The target was the mRNA interferase MazF from Alphaproteobacteria.

Target sequence: MRRCDVVIVALPGDKPRPALVLQSDELLQSASVLVCPFTSGLEFASPHRVVLEPATANGLRSASVLMTEKMQAIRREKCGDVIGHLTASEMAVVEPQLAFVLGLGSTGTS

Starting nanobody, numbered sequentially along the chain: QVQLVESGGGLVQAGGSLRLSCAASGSISGIKLRGWYRQAPGKQRELVAAIFRSGRIYYADSVKGRFTLSRDNAKNTVYLQMNSLKPEDTAVYYCNVQAGRNYWGQGTQVTVSS

Here is the predicted structure of the unmutated complex.
């Protein structure tokens, strides 16, 4: 499991769902993993979220919304199978939105 | 730098039609999705219609059957044909393109009077 992998997560009170691994690969020995969940309900899209189409590489079964502001740390044992991986082009759309929801403005670049 | 320019908004009576256009001012490579959001006063911006690179089109339930999204790739333009307009469709409509960056237009006002 590495950064940009799509994994199935078991969240309390929720169905298993895909989530994007955001944690730096240099922190992957940690007991917690930082993830960002997807939802398949496109009505939940918003300007700070990212809509992704299903693709063989990313493992999504339907068009999905990355809920960027619901980024959370979960225990590593709550992460199930790796079902895919976001491409560099997909991550290029995602990362500015993650920075936006974290309040990391124009200074985090260089 | 690419800019998105919306046009075609305006005031129309209920039951009428408008056609929104969104043209890109330059080349955008790696487009994943093009579409339209809208934001009514006091509400969150919501996805109205989107066309994916695959050609698959999504419509919000509230507009299915009334709105039609289309594209002209030669002109880097997407269109939203809005028929049978209702006062509930009153909003600022924003063009959106997801690619290596997330691009937004300035918005165009659509007002539907009863």
């Amino acid at each position: 499991m590495r950064r940009c992998d799509v994994v199935i997560v078991a969240l309390p009170g929720d169905k298993p769902r895909p989530a994007l691994v955001l944690q730096s690969d240099e922190l992957l020995q940690s007991a917690s993993v930082l993830v960002c969940p997807f939802t398949s309900g496109l009505e939940f899209a918003s300007p700070h979220r990212v809509v992704l189409e299903p693709a063989t590489a990313n493992g999504l079964r339907s068009a999905s919304v990355l809920m960027t502001e619901k980024m959370q740390a979960i225990r590593r044992e709550k992460c199930g199978d790796v079902i895919g991986h976001l491409t560099a082009s997909e991550m290029a759309v995602v990362e500015p939105q993650l920075a936006f929801v974290l309040g990391l403005g124009s200074t985090g670049t260089s | 730098q690419v800019q998105l320019v919306e046009s075609g908004g305006g005031l129309v009576q209920a039951g009428g039609s408008l056609r929104l256009s969104c043209a890109a001012s330059g080349s955008i490579s790696g487009i994943k999705l093009r579409g339209w959001y809208r934001q009514a006063p006091g509400k969150q911006r919501e996805l109205v219609a989107a066309i994916f690179r695959s050609g698959r089109i999504y419509y919000a339930d509230s507009v299915k059957g009334r709105f039609t999204l289309s594209r002209d790739n030669a002109k880097n333009t997407v269109y939203l044909q809005m028929n049978s307009l209702k006062p509930e469709d009153t909003a600022v409509y924003y063009c959106n393109v997801q690619a290596g960056r997330n691009y937004w237009g300035q918005g165009t006002q659509v007002t539907v009077s009863s």

All structures and binding outcomes described here were computed rather than measured.

## Mutant 1: F52K

The first swap, F52K in the binder's CDR2, was predicted to be deleterious. It traded an aromatic ring for a flexible, positively charged side chain. Neither this mutant nor its parent, the starting nanobody, could be placed reliably on MazF, so no contact explained the drop.

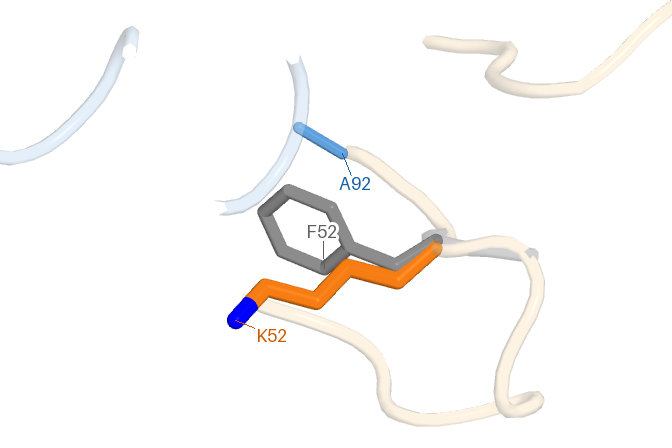
F52K near target Ala92, with the old binder laid onto the new pose, the old side chain in gray, the new one in orange and the target in blue. Dashes in these pictures mark polar contacts in a single prediction; a bond that most other predictions lack is treated as absent in the text.

## Mutant 2: A99V

Computed binding went down with A99V, in CDR3. Valine added a branched, greasy side chain to the loop, but the binder's position was uncertain before and after, and the cause remained unclear.

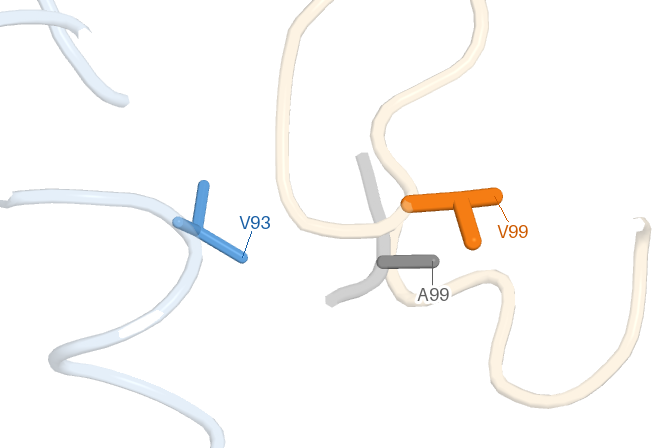
The A99V swap, shown with target Val93.

## Mutant 3: R53L

Back in CDR2, R53L was predicted to be harmful. Exchanging a positive charge for a hydrophobic group still left the nanobody without a well-defined binding mode, so there were no dependable contacts to compare.

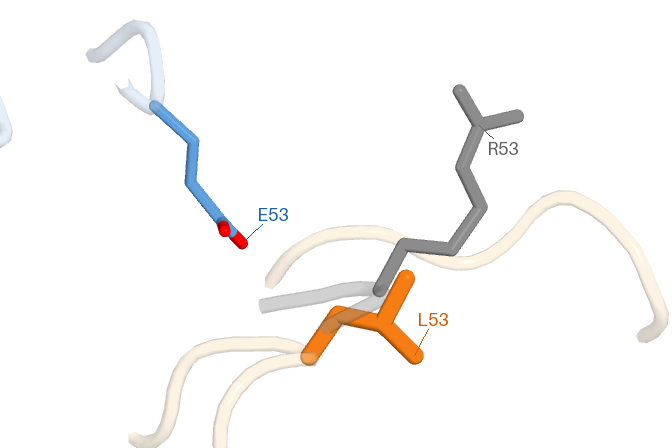
The R53L swap, with Glu53 of the target.

## Mutant 4: S54H

One position along, S54H lowered computed binding. A small hydroxyl gave way to a larger imidazole ring, and neither version docked convincingly enough to show why that mattered.

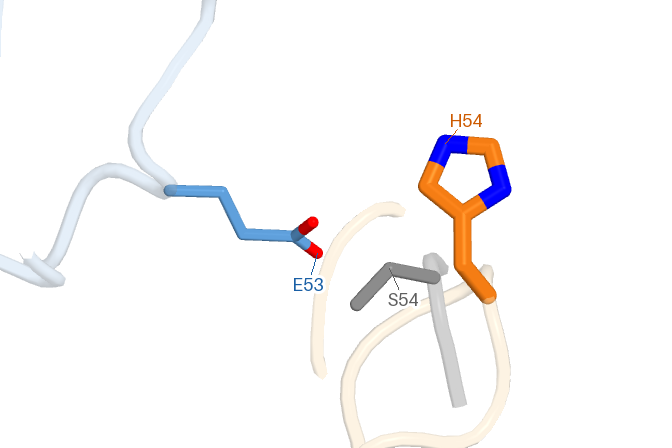
A close view of S54H and target Glu53.

## Mutant 5: S54Q/A99I

The pair S54Q/A99I was predicted to be deleterious. It put a longer polar side chain in CDR2 and a bulkier hydrophobic one in CDR3. The complex remained poorly defined, neither swap could be singled out, and the starting nanobody stayed the parent.

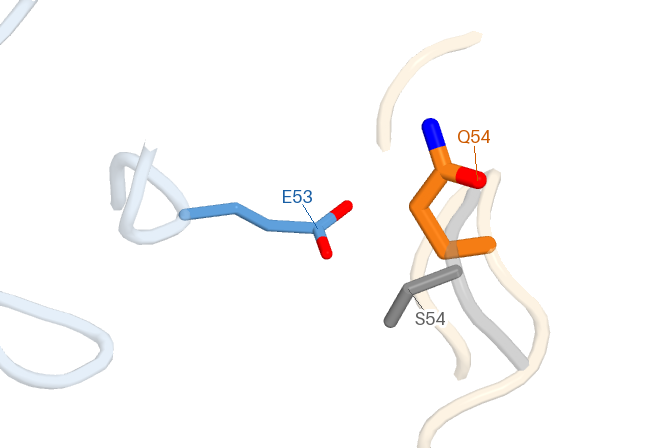
The S54Q swap, drawn with target Glu53.

## Mutant 6: G100D

With G100D, in CDR3, computed binding went up sharply. The nanobody now took a credible position on MazF, although its new Asp100 only grazed Ala92, in a helix of the target.

So light a contact hardly explained so large a gain. Glycine allows a backbone unusual freedom, and one plausible reading was that replacing it steadied CDR3 in a shape that suited the target. This mutant became the parent.

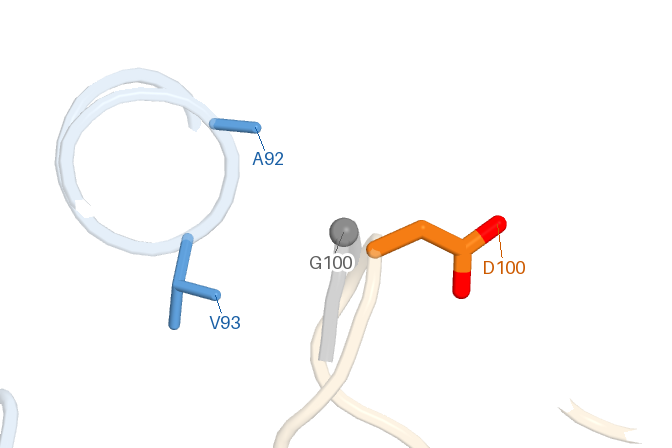
G100D alongside target Ala92 and Val93.

## Mutant 7: S54D/R56K

Two CDR2 swaps, S54D/R56K, were together predicted to be very harmful. In the parent, binder Ser54 formed a hydrogen bond with target Glu53, and binder Arg56 brushed the same glutamate. The mutant had no dependable placement.

An aspartate at position 54 would have put one negative charge beside another, so repulsion was a reasonable suspect. Because the lysine came with it, however, the blame could not be assigned.

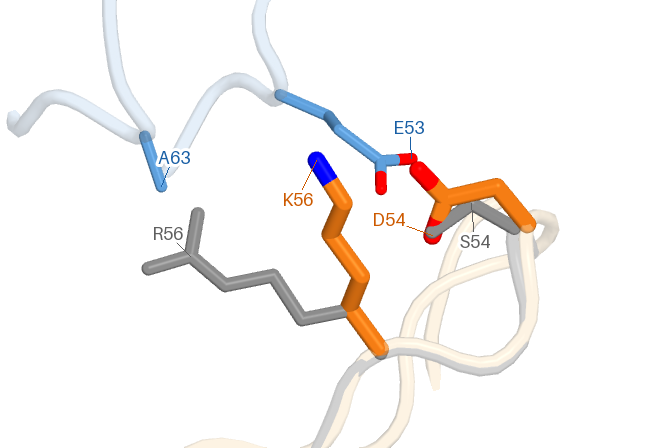
S54D/R56K laid onto the parent's pose, with target Glu53 and Ala63.

## Mutant 8: N102L

N102L, in CDR3, was predicted to be beneficial. The parent's Asn102 had made only glancing contact with target Pro47 and Gln97, whereas leucine nestled against Val93 and Gln97 on the target helix.

A nonpolar side chain probably suited this surface better than an amide, since it could cover both the valine and the hydrocarbon portion of the glutamine. The swap was kept, giving a parent with G100D/N102L.

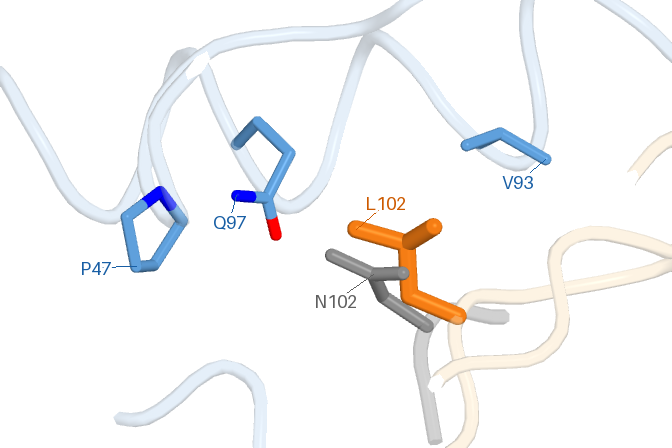
N102L with target Pro47, Val93 and Gln97.

## Mutant 9: Q98S

Computed binding fell steeply with the CDR3 swap Q98S. Binder Gln98 had been doing two jobs, hydrogen bonding to the backbone of Val51 in a target strand and resting against Val93 in the target helix.

With serine there, the complex was no longer well defined. Serine can also form hydrogen bonds, but it was probably too short to bridge those two parts of MazF.

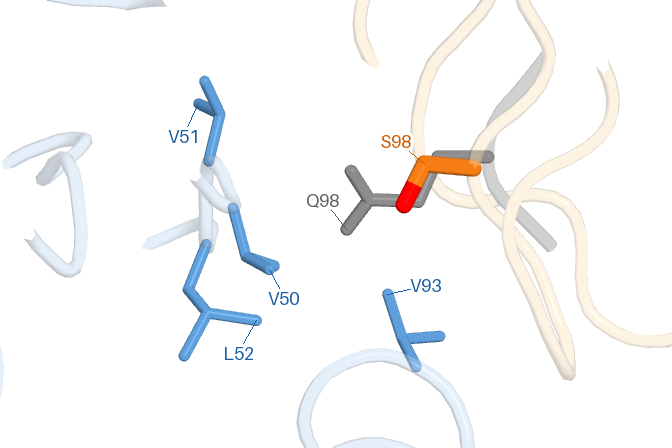
Q98S with target Val50, Val51, Leu52 and Val93.

## Mutant 10: R101Q

The swap R101Q, also in CDR3, sent computed binding down. Arginine and glutamine each just skimmed target Val93, so the contacts did not account for the difference. The lost positive charge might have mattered at longer range, as this site on MazF included several glutamates.

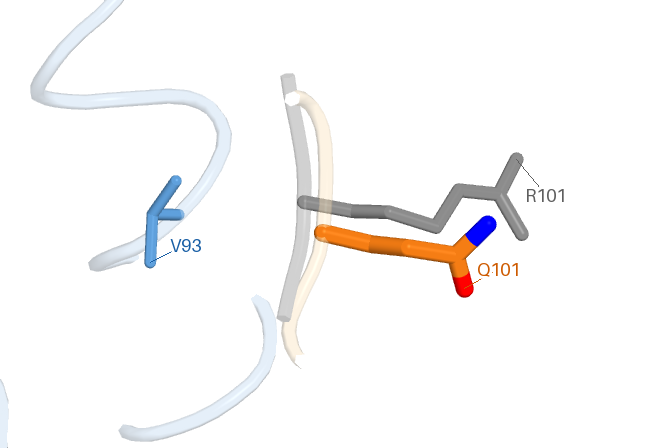
A close view of R101Q and target Val93.

## Mutant 11: D100M

D100M was predicted to be neutral. Binder Asp100 had lightly touched target Ala92 and Val93, while methionine leaned on target Ser89 instead.

That two such different side chains did about equally well suggested that the negative charge was not essential here. It also fitted the idea that the earlier gain came from removing glycine. The parent kept Asp100.

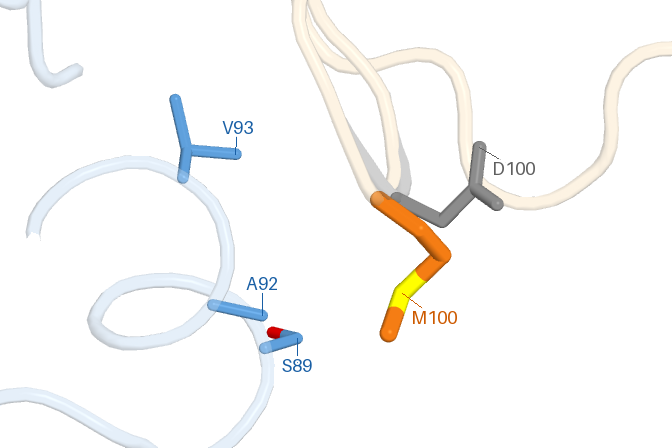
D100M with target Ser89, Ala92 and Val93.

## Mutant 12: L102T

L102T was predicted to be strongly deleterious. Where binder Leu102 had sat snugly against target Val93 and Gln97, threonine retained only a faint contact with Val93.

Both polar residues seen at this position, asparagine and threonine, had now fared worse than leucine. The likely lesson was that this patch of helix rewarded a hydrophobic side chain long enough to reach it.

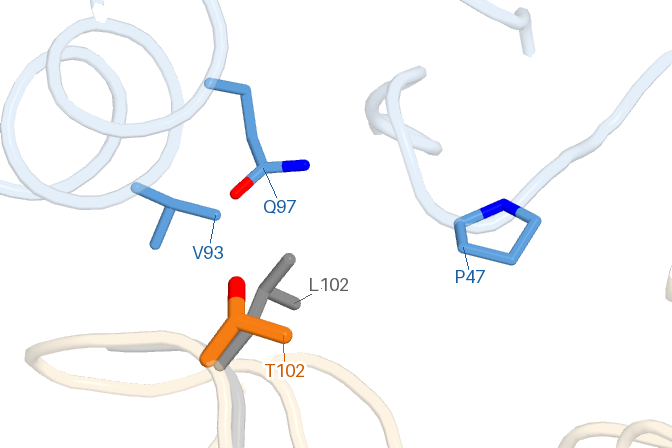
L102T, shown with target Pro47, Val93 and Gln97.

## Mutant 13: Q98R

With Q98R, computed binding dropped a long way. Binder Gln98 had linked the backbone of target Val51 with target Val93, and the arginine mutant could not be positioned with any certainty.

Arginine had the reach that serine lacked, but it was probably too large, or its charge unwelcome, between two valines. The position seemed to call for glutamine's particular length and neutral amide.

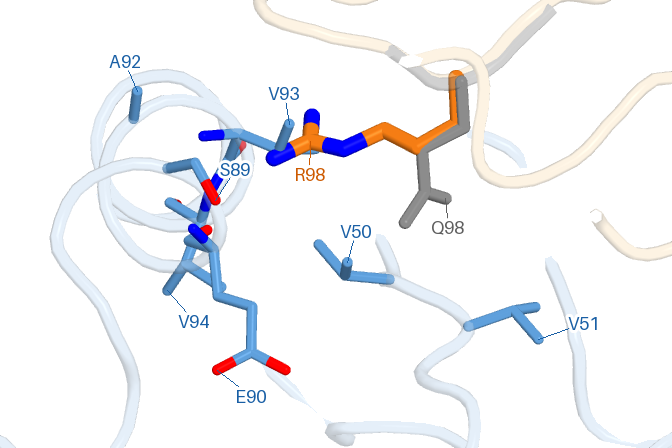
Q98R laid onto the parent's pose, with target residues including Val50, Val51, Glu90 and Val93.

## Mutant 14: R101E

The charge reversal R101E was predicted to be highly harmful. Binder Arg101 had only a marginal contact with target Val93, yet replacing it with glutamate cost the nanobody its defined binding mode.

Neutralizing the charge had hurt, and reversing it hurt more. That order was consistent with an electrostatic role, although no salt bridge was seen to support it.

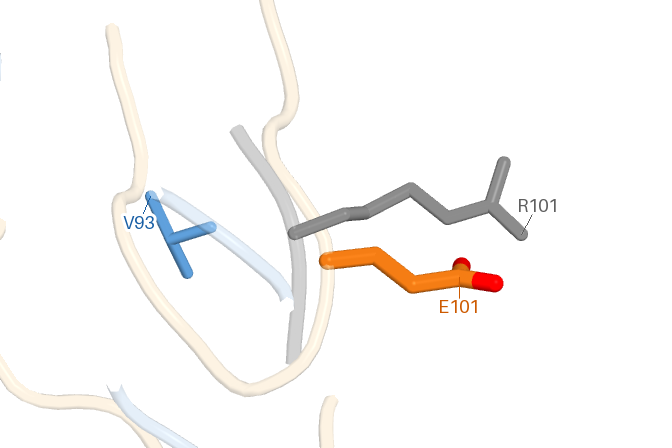
R101E overlaid on the parent's pose, with target Val93.

## Mutant 15: S54K/R101M

Combining CDR2 and CDR3 swaps in S54K/R101M drove computed binding far down. The parent's Ser54 had hydrogen bonded to target Glu53 and its Arg101 had grazed target Val93, but the mutant gave no trustworthy complex.

Lysine might in principle have paired with the glutamate. Any such benefit was evidently outweighed, whether by its own bulk, the loss of the arginine or both.

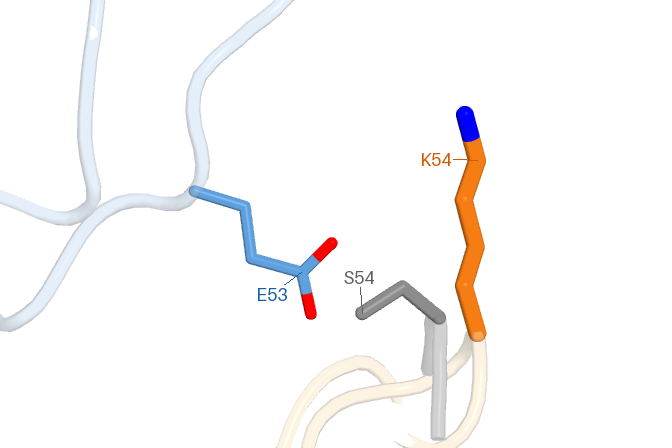
The S54K swap, with target Glu53.

## Mutant 16: S54Y

On its own, S54Y was predicted to be deleterious. The hydrogen bond from binder Ser54 to target Glu53 disappeared, and tyrosine found no lasting contact in return. Its hydroxyl, carried at the far end of a rigid ring, presumably could not stand in for that of the compact serine.

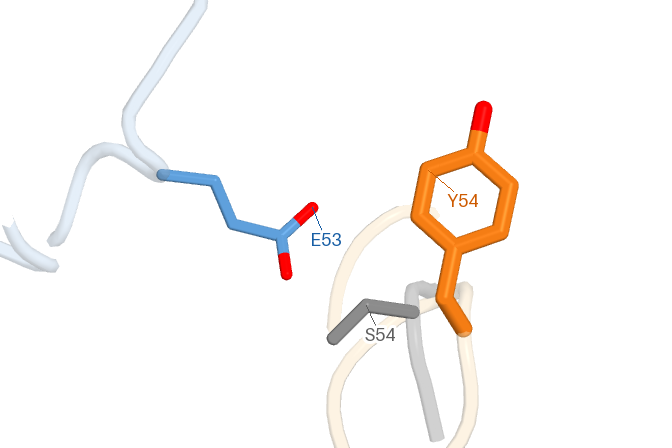
S54Y, drawn with Glu53 of the target.

## Mutant 17: R101Y

R101Y brought a large fall in computed binding. The slight contact between binder Arg101 and target Val93 gave way to an uncertain placement of the whole nanobody.

Tyrosine and glutamine were both uncharged, yet tyrosine did more damage, so charge was unlikely to be the whole story. A bulky ring may also have disturbed the shape of CDR3.

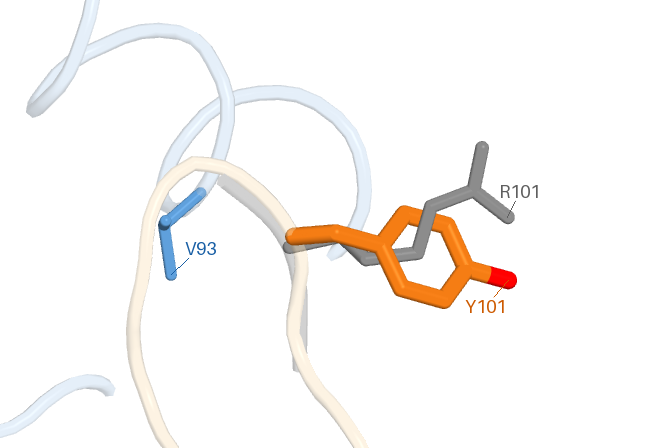
R101Y laid onto the parent's pose, with target Val93.

## Mutant 18: F52S

In CDR2, F52S was predicted to be severely harmful. The ring of binder Phe52 had lain against target Leu42, Val51, Glu53 and Ala63, a largely hydrophobic patch. With serine, no reliable complex emerged.

A small polar side chain probably left that patch uncovered. In hindsight, losing the ring might also have explained F52K, though that swap was made before the binder had a defined position.

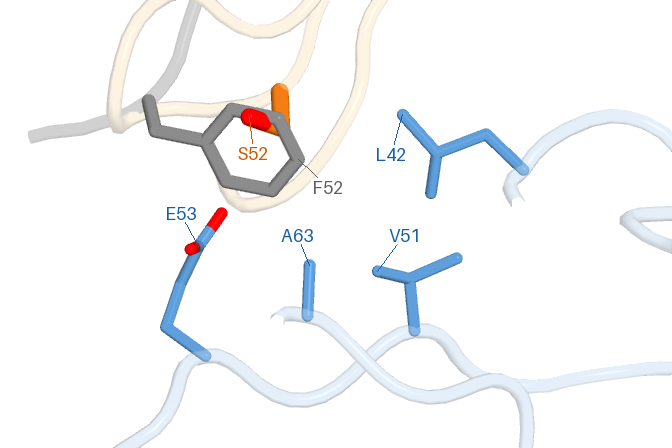
F52S with target Leu42, Val51, Glu53 and Ala63.

## Mutant 19: I28T/R34W

The CDR1 pair I28T/R34W was predicted to be helpful. Neither position made a persistent contact with MazF before or after, and elsewhere binder Ser54 lost its hydrogen bond to target Glu53. The contacts therefore did not explain the gain, though they suggested that this bond was dispensable in the new background.

The swaps may have acted indirectly, by changing how the binding loops were supported, but neither was tested alone. Both were carried forward.

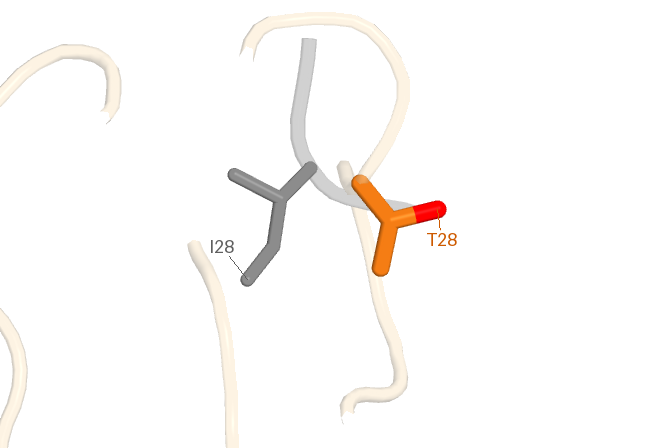
The I28T swap, with no target residue near enough to be drawn.

## The resulting design

The best design carried I28T/R34W/G100D/N102L. Its computed binding was far above that of the starting nanobody, and its interface was predicted with confidence.

Final sequence: QVQLVESGGGLVQAGGSLRLSCAASGSTSGIKLWGWYRQAPGKQRELVAAIFRSGRIYYADSVKGRFTLSRDNAKNTVYLQMNSLKPEDTAVYYCNVQADRLYWGQGTQVTVSS

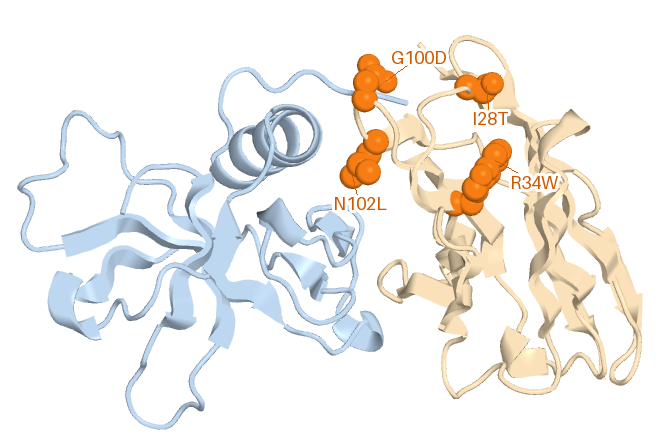
The whole final complex, with the target in pale blue, the binder in pale orange and the side chains that differ from the start as orange spheres.

## What the predictions favored

The predictions favored a binder that held both the hydrophobic patch around target Val51 and the helix around target Val93. Three binder positions stood out: an aromatic Phe52 for the patch, a hydrophobic Leu102 for the helix, and Gln98 to bridge them with a hydrogen bond to the target backbone.

Other contacts in the final model were never tested by a swap. Binder Lys32 hydrogen bonded to target Ser89, while binder Leu33 and Tyr58 lay against target Val51 and Leu42, respectively. The binder's framework residues Tyr37, Arg45, Leu47 and Trp104 covered the target loop from Ala45 to Pro47.

Lightly engaged binder positions mattered too. The predictions preferred aspartate over glycine at 100, with methionine about as good, along with arginine at 101, serine at 54, and Thr28 and Trp34 as a pair. They argued against giving up the ring at 52, shortening or charging the side chain at 98, putting a small polar residue at 102, and replacing Arg101, especially with an acidic or aromatic side chain.